# Reading a minibinder's interface, one step at a time

The starting design is a 77-residue minibinder that lays its N-terminal segment along a strand of its target, a DUF2786 domain-containing protein from Listeria.

Target sequence: MSESILRKIQKLFDLASDADDEEAKTAILRARDLMAKHNISEDQIKEGGSVENHAEAKVISRFVKETKRSDLLSKLCSVVSTQFRCGYYNSRTKNRNALFIYGFERDVDIAEATFHYAFASMEYCSKRYRKKIKILNRRLSTTDANYKVKSYMLGYIEGLEDALQNQKEALIQEGYELAVITPVKVKEFREANLVVGRAMNCNYQDDAARNEGYQEGKKFTENIALEE

Starting binder: SQEQIYPKVEEVLSAELLEIKEEDDYIEYRYRVRYIALGEEQEAEVALMFYDSGLIDADSDSGDADDQGRALLEYLQ

Backbone model:
Amino acid sequence: MSESILRKIQKLFDLASDADDEEAKTAILRARDLMAKHNISEDQIKEGGSVENHAEAKVISRFVKETKRSDLLSKLCSVVSTQFRCGYYNSRTKNRNALFIYGFERDVDIAEATFHYAFASMEYCSKRYRKKIKILNRRLSTTDANYKVKSYMLGYIEGLEDALQNQKEALIQEGYELAVITPVKVKEFREANLVVGRAMNCNYQDDAARNEGYQEGKKFTENIALEE
Amino acid sequence: SQEQIYPKVEEVLSAELLEIKEEDDYIEYRYRVRYIALGEEQEAEVALMFYDSGLIDADSDSGDADDQGRALLEYLQ
Repeated sequence: MSESILRKIQKLFDLASDADDEEAKTAILRARDLMAKHNISEDQIKEGGSVENHAEAKVISRFVKETKRSDLLSKLCSVVSTQFRCGYYNSRTKNRNALFIYGFERDVDIAEATFHYAFASMEYCSKRYRKKIKILNRRLSTTDANYKVKSYMLGYIEGLEDALQNQKEALIQEGYELAVITPVKVKEFREANLVVGRAMNCNYQDDAARNEGYQEGKKFTENIALEE
Repeated sequence: SQEQIYPKVEEVLSAELLEIKEEDDYIEYRYRVRYIALGEEQEAEVALMFYDSGLIDADSDSGDADDQGRALLEYLQ
């Protein structure tokens, strides 16, 4: 991988970390596009020249967030990690849940940045949504408001998943399938070290709230199309 | 629903019995369990519930109760 491409990717990560607008979202998705196209070039190198790169790659895991909302935030973490050639796991201590992302270091860098941006964006959008529904119904109870906000957040995560999946499918159509598929070593890490536990129910069924969240989450990738 | 993914119990190091509760249709044994996961020592309070029907269930204050319960049962045998 050329140093010019790596520097461009690092600048996009730095921009995404400092920005809290559409430019940050575009930078994350542009970094994914560049990493995918660069990784395919490296994967095409014949064994005579580059076998050591595969042997030296290590799966790392990284703490990304501690939360009491394990149902929604584990779903967000799962969606993001899966879309960026990574996986996730929970590490629960007492009454708190820590979320970790694992994969190759560069993939983890992208997935971590994407998770934090998506989380911050979802929180901002859901706070605005909460204010809107309280204005529309002054008598809305806290319990009912919380249910609508959770439905909105679930929808947001579903829209984000669809947006990222559409980007992934576009990359596959462009011939970059190997660069978007989770590496064998990452799958082996999961099989050797992790178990599937009991599922958490994300049964938030306010359809209007969920649809509003979905439309907002789906906008996550809109700026990528404009930059082509 | 969302699958919860946890570190696998590699090895139980110790199990200290904390409490026994007798209920109408099961007996609960609660342990402080020290174990290895992801190459590091971890700790959990794990309960094993032995039902009159023969069913054995598990509960935990951390991690995956089913995997921890399995590992604890194997350790106690």

Binder residues 2 to 8 make backbone hydrogen bonds along the target's Asn193 to Met200 stretch and with its Tyr88 and Asn90. Farther along, the binder's Asp57 and Asp66 form salt bridges with the target's Arg198.

All structures here are computed, so every effect on binding is a prediction rather than a measurement. Each step modifies the current lead, the best design so far, and is compared with it.

## 1. Ile5 to Glu and Gly63 to Ala

The binder's Ile5 rests against the target's Tyr88, Tyr89, Leu194 and Val196, while Gly63 grazes its Arg92. What would you expect these substitutions to do?

They probably weaken binding greatly, and no reliable bound arrangement emerges. Putting a charge among greasy side chains is a plausible cause, though Ala63 could contribute.

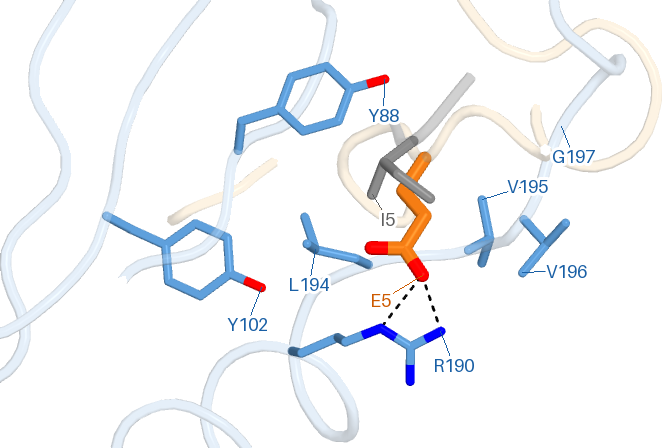
Ile5 to Glu near the target's Tyr88, Leu194 and Val196, with the old side chain gray, the new one orange and target residues blue. These views use one predicted model apiece and draw its polar contacts as dashes; a bond that most other predictions lack is treated as absent in the text.

## 2. Gln4 to Val

The binder's Gln4 hydrogen-bonds to the target's Ser74 and Asn90 and leans on its Met200. Would valine mature affinity?

No, predicted affinity erodes. Valine keeps the Met200 contact and a backbone bond to the target's Gly197, but lacks the amide for either side-chain hydrogen bond, which likely explains the loss. The binder's Ile5 also drops a backbone bond to Asn90.

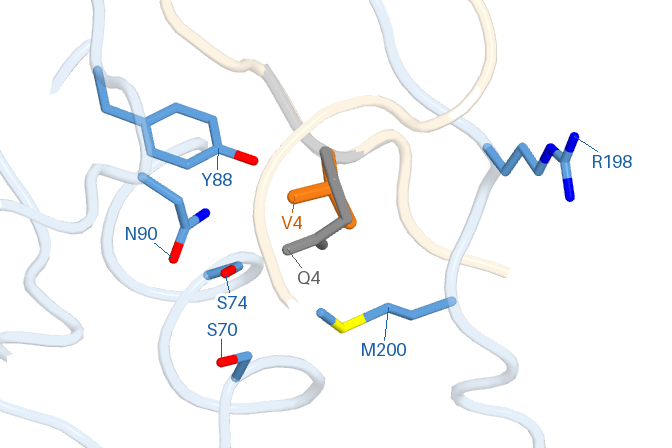
Gln4 to Val beside the target's Ser74, Asn90 and Met200.

## 3. Ser1 to Phe and Ala65 to Val

The binder's Ser1 brushes the target's Lys75 and Ala199 to Cys202, and Ala65 just reaches its Arg198. Is this pair favourable or unfavourable?

Strongly unfavourable, by prediction, with no trustworthy placement of the binder. Both substitutions add bulk, but neither can be singled out.

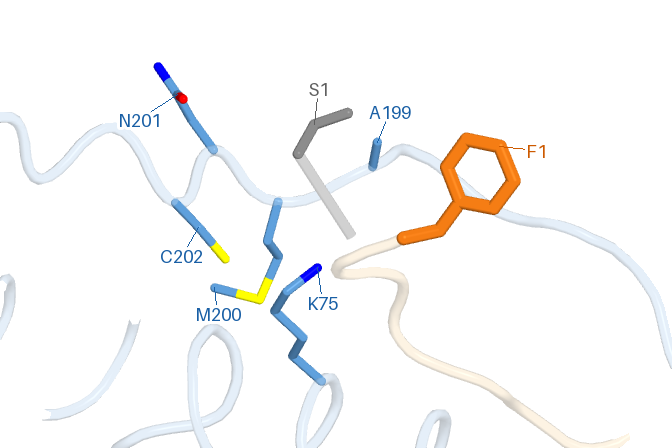
Ser1 to Phe, laid onto the earlier design's pose, near the target's Lys75 and Ala199 to Cys202.

## 4. Gln2 to Trp

The binder's Gln2 lies against the target's Ser74 and Lys75, with a backbone bond to its Met200. Should tryptophan here worry us?

Yes, binding is predicted to worsen sharply, and the model cannot settle on a complex. The large, rigid ring may be a poor fit for this polar spot.

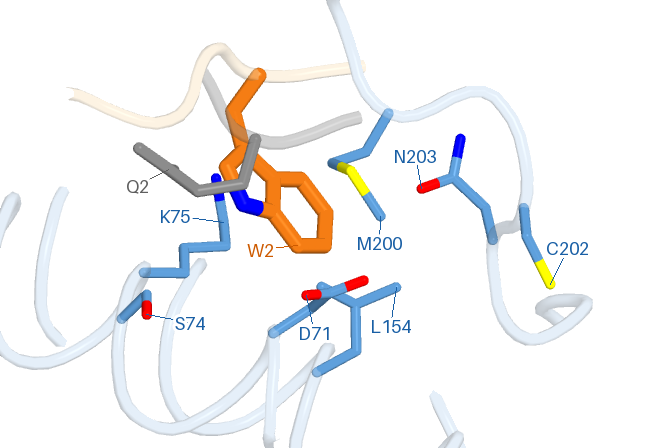
Gln2 to Trp near the target's Ser74, Lys75 and Met200.

## 5. Ile5 to Leu and Asp66 to Glu

The binder's Ile5 occupies its hydrophobic patch, and Asp66 pairs with the target's Arg198. What is the effect?

Negative, and heavily so in the prediction, which finds no convincing pose. Both substitutions preserve chemistry while altering shape, so geometry may matter at either site.

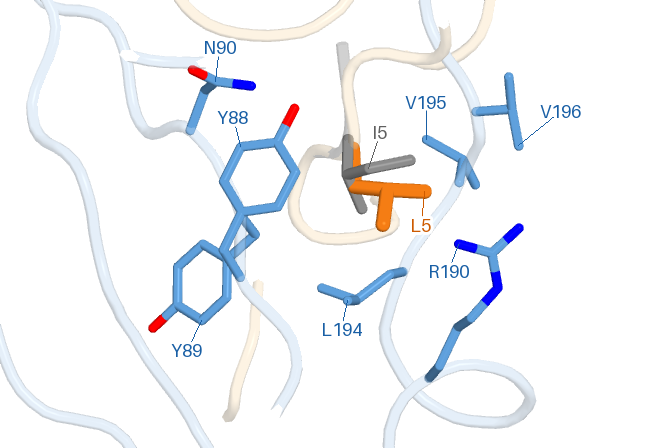
Ile5 to Leu among the target's Tyr88, Tyr89, Leu194 and Val196.

## 6. Glu3 to Gln

The binder's Glu3 touches the target's Val196 and bonds to its Tyr88 through the backbone. Gain, loss or no change?

No real change is predicted, and the current lead stays. Glutamine keeps both contacts, suggesting that neither needs the charge.

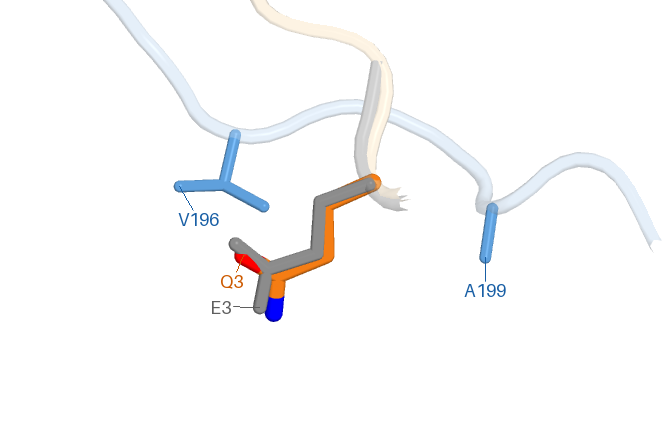
Glu3 to Gln beside the target's Val196 and Ala199.

## 7. Ile5 to Met

The binder's Ile5 sits in a strand, facing the target's tyrosines, Leu194 and Val196. What might a longer, more flexible side chain do?

It probably weakens binding. Methionine keeps those neighbours and adds the target's Arg190 and Val195. New polar contacts appear nearby, but the binder's Gln2 and Gln4 both let go of the target's Ser74. Isoleucine, branched close to the backbone, may hold the strand in a better position.

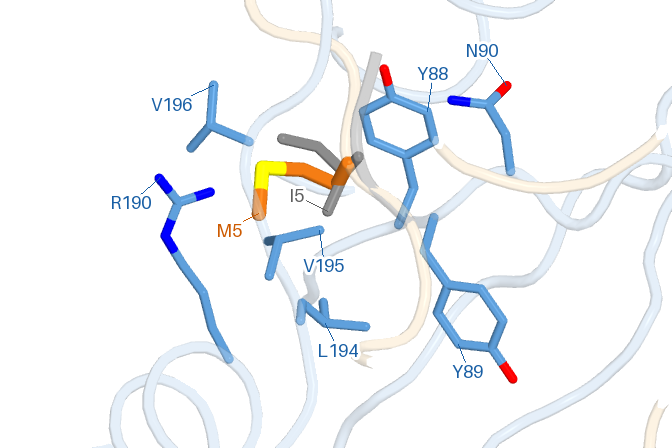
Ile5 to Met among the target's Tyr88, Tyr89, Arg190 and Leu194 to Val196.

## 8. Arg32 to His

The binder's Arg32, in its third strand, has no lasting contact with the target. Would histidine count as affinity maturation?

Yes, predicted affinity improves, and this becomes the current lead. His32 makes no lasting contact either, so the interface offers no explanation.

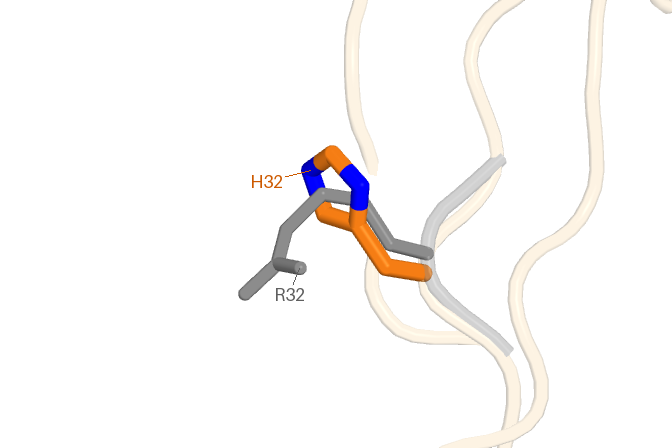
Arg32 to His, with no target residue close enough to draw.

## 9. Gln4 to Val, with His32 in place

The binder's Gln4 still bridges the target's Ser74 and Asn90. Is valine favourable or unfavourable on this background?

Very unfavourable, according to the model. Valine again touches Asn90 and Met200 but gives up both side-chain hydrogen bonds, reinforcing the case for a polar residue.

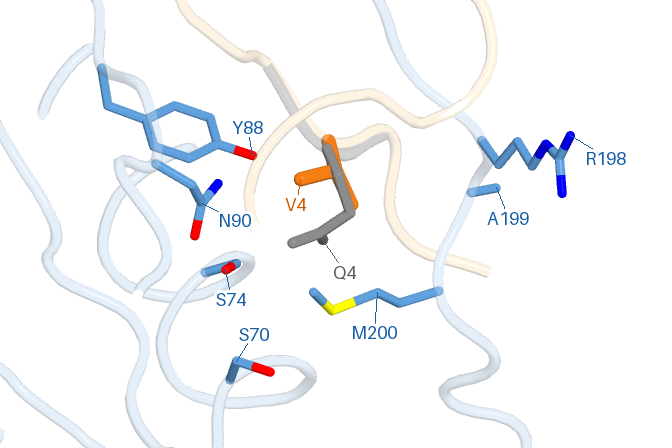
Gln4 to Val near the target's Ser74, Asn90 and Met200.

## 10. Ile5 to Met and Leu38 to Met

The binder's Ile5 and Leu38 share the target's Tyr89, and Leu38 also meets its Asn193. Are two methionines cause for concern?

Yes, predicted binding falls steeply. Met5 additionally reaches the target's Arg190 and Met38 its Phe189, yet the binder's Gln2 and Gln4 again lose Ser74. That echoes step 7, although Met38's share is unknown.

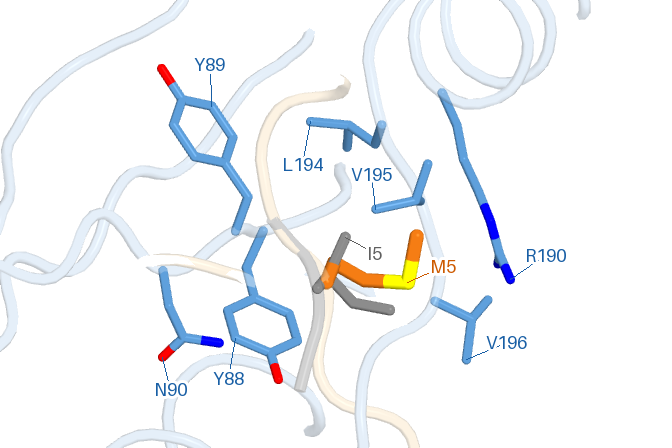
Ile5 to Met near the target's Tyr88, Tyr89, Arg190 and Val196.

## 11. Gln68 to Phe

The binder's Gln68 sits in its helix without consistently touching the target. What does phenylalanine do for binding?

The predicted effect is positive, and Phe68 joins His32 in the current lead. It stays off the interface, but the binder's Tyr6 and Ser60 now engage the target's Arg92, and Asp61 forms a backbone bond with its Lys94. The binder's Asp64 leaves the target's Val195. Perhaps the ring repositions the loop preceding the helix.

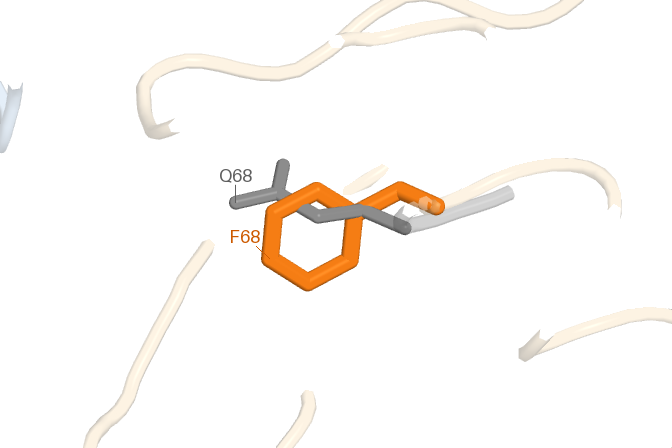
Gln68 to Phe, with no target residue within drawing range.

## 12. Tyr6 to Leu and Asp61 to Tyr

The binder's Tyr6 lies across the target's Asn90, Arg92 and Gly197, while Asp61 holds its Lys94. Gain, loss or no change?

A large predicted loss. Leu6 no longer reaches Arg92 or Gly197, Tyr61 touches Lys94 without the backbone bond, and the binder's Gln4 loses its bonds to the target's Ser74 and Asn90. Either substitution could be responsible.

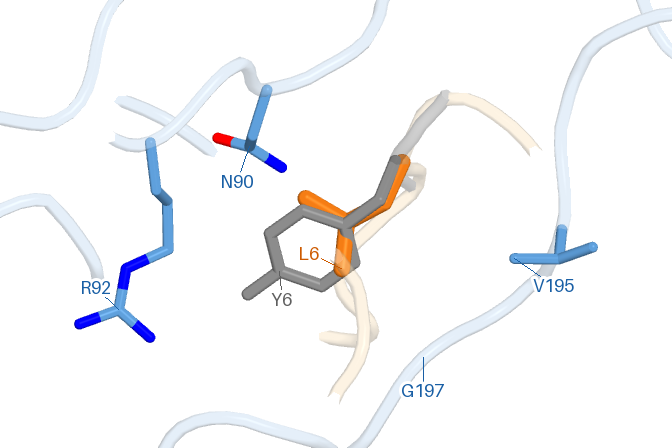
Tyr6 to Leu beside the target's Asn90, Arg92, Val195 and Gly197.

## 13. Ile20 to Thr

The binder's Ile20, in its second strand, makes no regular target contact. What would you expect from threonine, if anything?

Probably nothing: predicted binding is about level, and Ile20 stays. Threonine is similarly branched and likewise off the interface, which may explain the indifference.

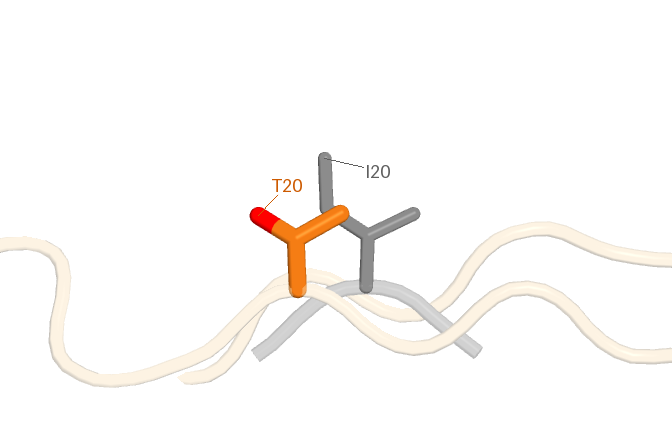
Ile20 to Thr, with no target residue near enough to show.

## 14. Ile5 to Leu

The binder's Ile5 still nestles against the target's Tyr88, Tyr89, Leu194 and Val196. Would its isomer alone mature affinity?

No, computed affinity declines. Leucine trades the target's Leu194 for Arg190, and the binder's Tyr6 and Gly63 lose contacts with the target's Arg92. As with methionine, hydrophobicity seems insufficient without isoleucine's shape.

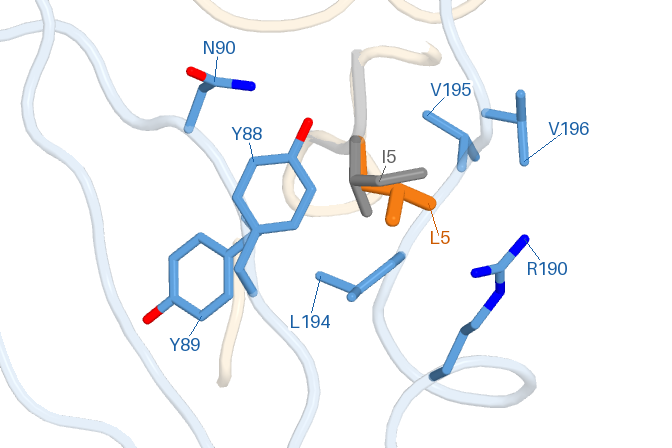
Ile5 to Leu beside the target's Tyr88, Tyr89, Arg190, Leu194 and Val196.

## 15. Tyr6 to Lys

The ring of the binder's Tyr6 spans the target's Asn90, Arg92 and Gly197. Is lysine favourable or unfavourable?

The model finds it markedly unfavourable. Lysine gains a hydrogen bond to Asn90 but, like leucine, misses Arg92 and Gly197. The binder's Ser60 also loses its bond to Arg92. The missing ring is the likely common cause, and a positive charge near arginine may add to the cost.

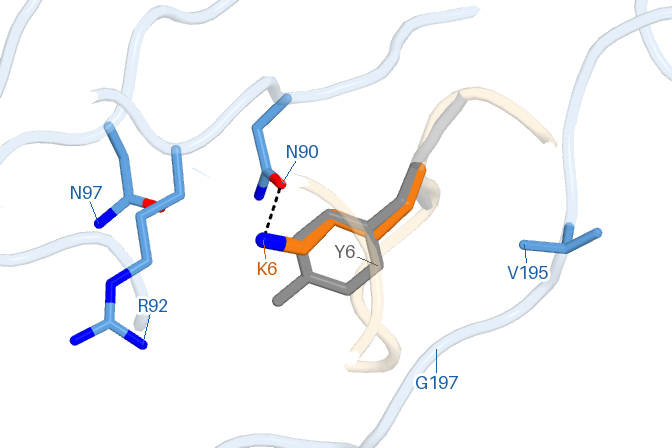
Tyr6 to Lys near the target's Asn90, Arg92 and Gly197.

## 16. Ala37 to Thr and Ala65 to Pro

The binder's Ala37 has no persistent target contact, and Ala65, at the start of the helix, skims the target's Arg198. Should we worry about this pair?

No, it is predicted to enhance binding, and both substitutions are kept. Pro65 settles against Arg198, while Thr37 stays off the interface. The binder's Pro7 gains the target's Leu194, and Lys8 bonds to the backbone of its Ala192. Proline often suits a helix's first turn, but the credit cannot be divided.

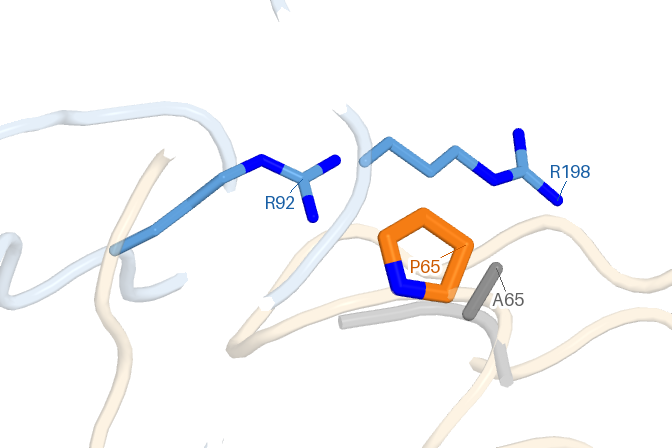
Ala65 to Pro with the target's Arg92 and Arg198.

## What this target wants

The best design carries His32, Thr37, Pro65 and Phe68. It is predicted to bind far better than the start, with a confidently modelled interface.

Final binder: SQEQIYPKVEEVLSAELLEIKEEDDYIEYRYHVRYITLGEEQEAEVALMFYDSGLIDADSDSGDPDDFGRALLEYLQ

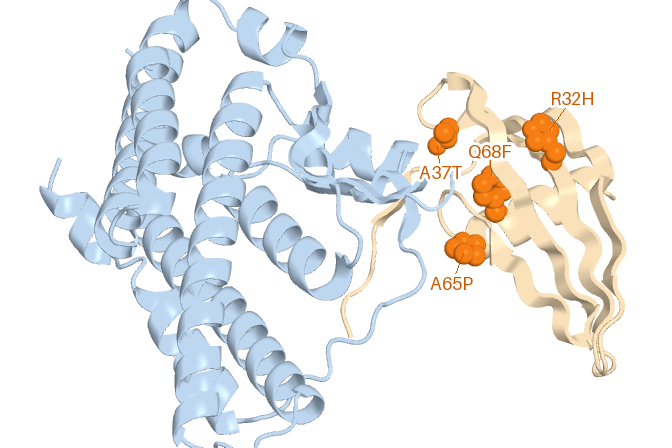
The final complex, with the target pale blue, the binder pale orange and side chains that differ from the start as orange spheres.

The predictions favour preserving the binder's N-terminal backbone pairing and three side chains along it. Gln4 supplies an amide for the target's Ser74 and Asn90. Ile5 fits a branched hydrophobe against its Tyr88, Tyr89, Leu194 and Val196. Tyr6 lays an aromatic ring across its Asn90, Arg92 and Gly197.

The best model also has a second contact region. The binder's Ser60 to Gly63 bond to the target's Arg92, Lys94 and Asn95, largely through the backbone, while its Asp57, Pro65 and Asp66 surround the target's Arg198.

In the binder, the predictions argue against tryptophan at position 2, valine at 4, leucine or methionine at 5, and lysine at 6. They tolerate glutamine at 3 and threonine at 20. They also favour exploring beyond the contact surface, since His32 and Phe68 each improve modelled binding without steadily touching the target.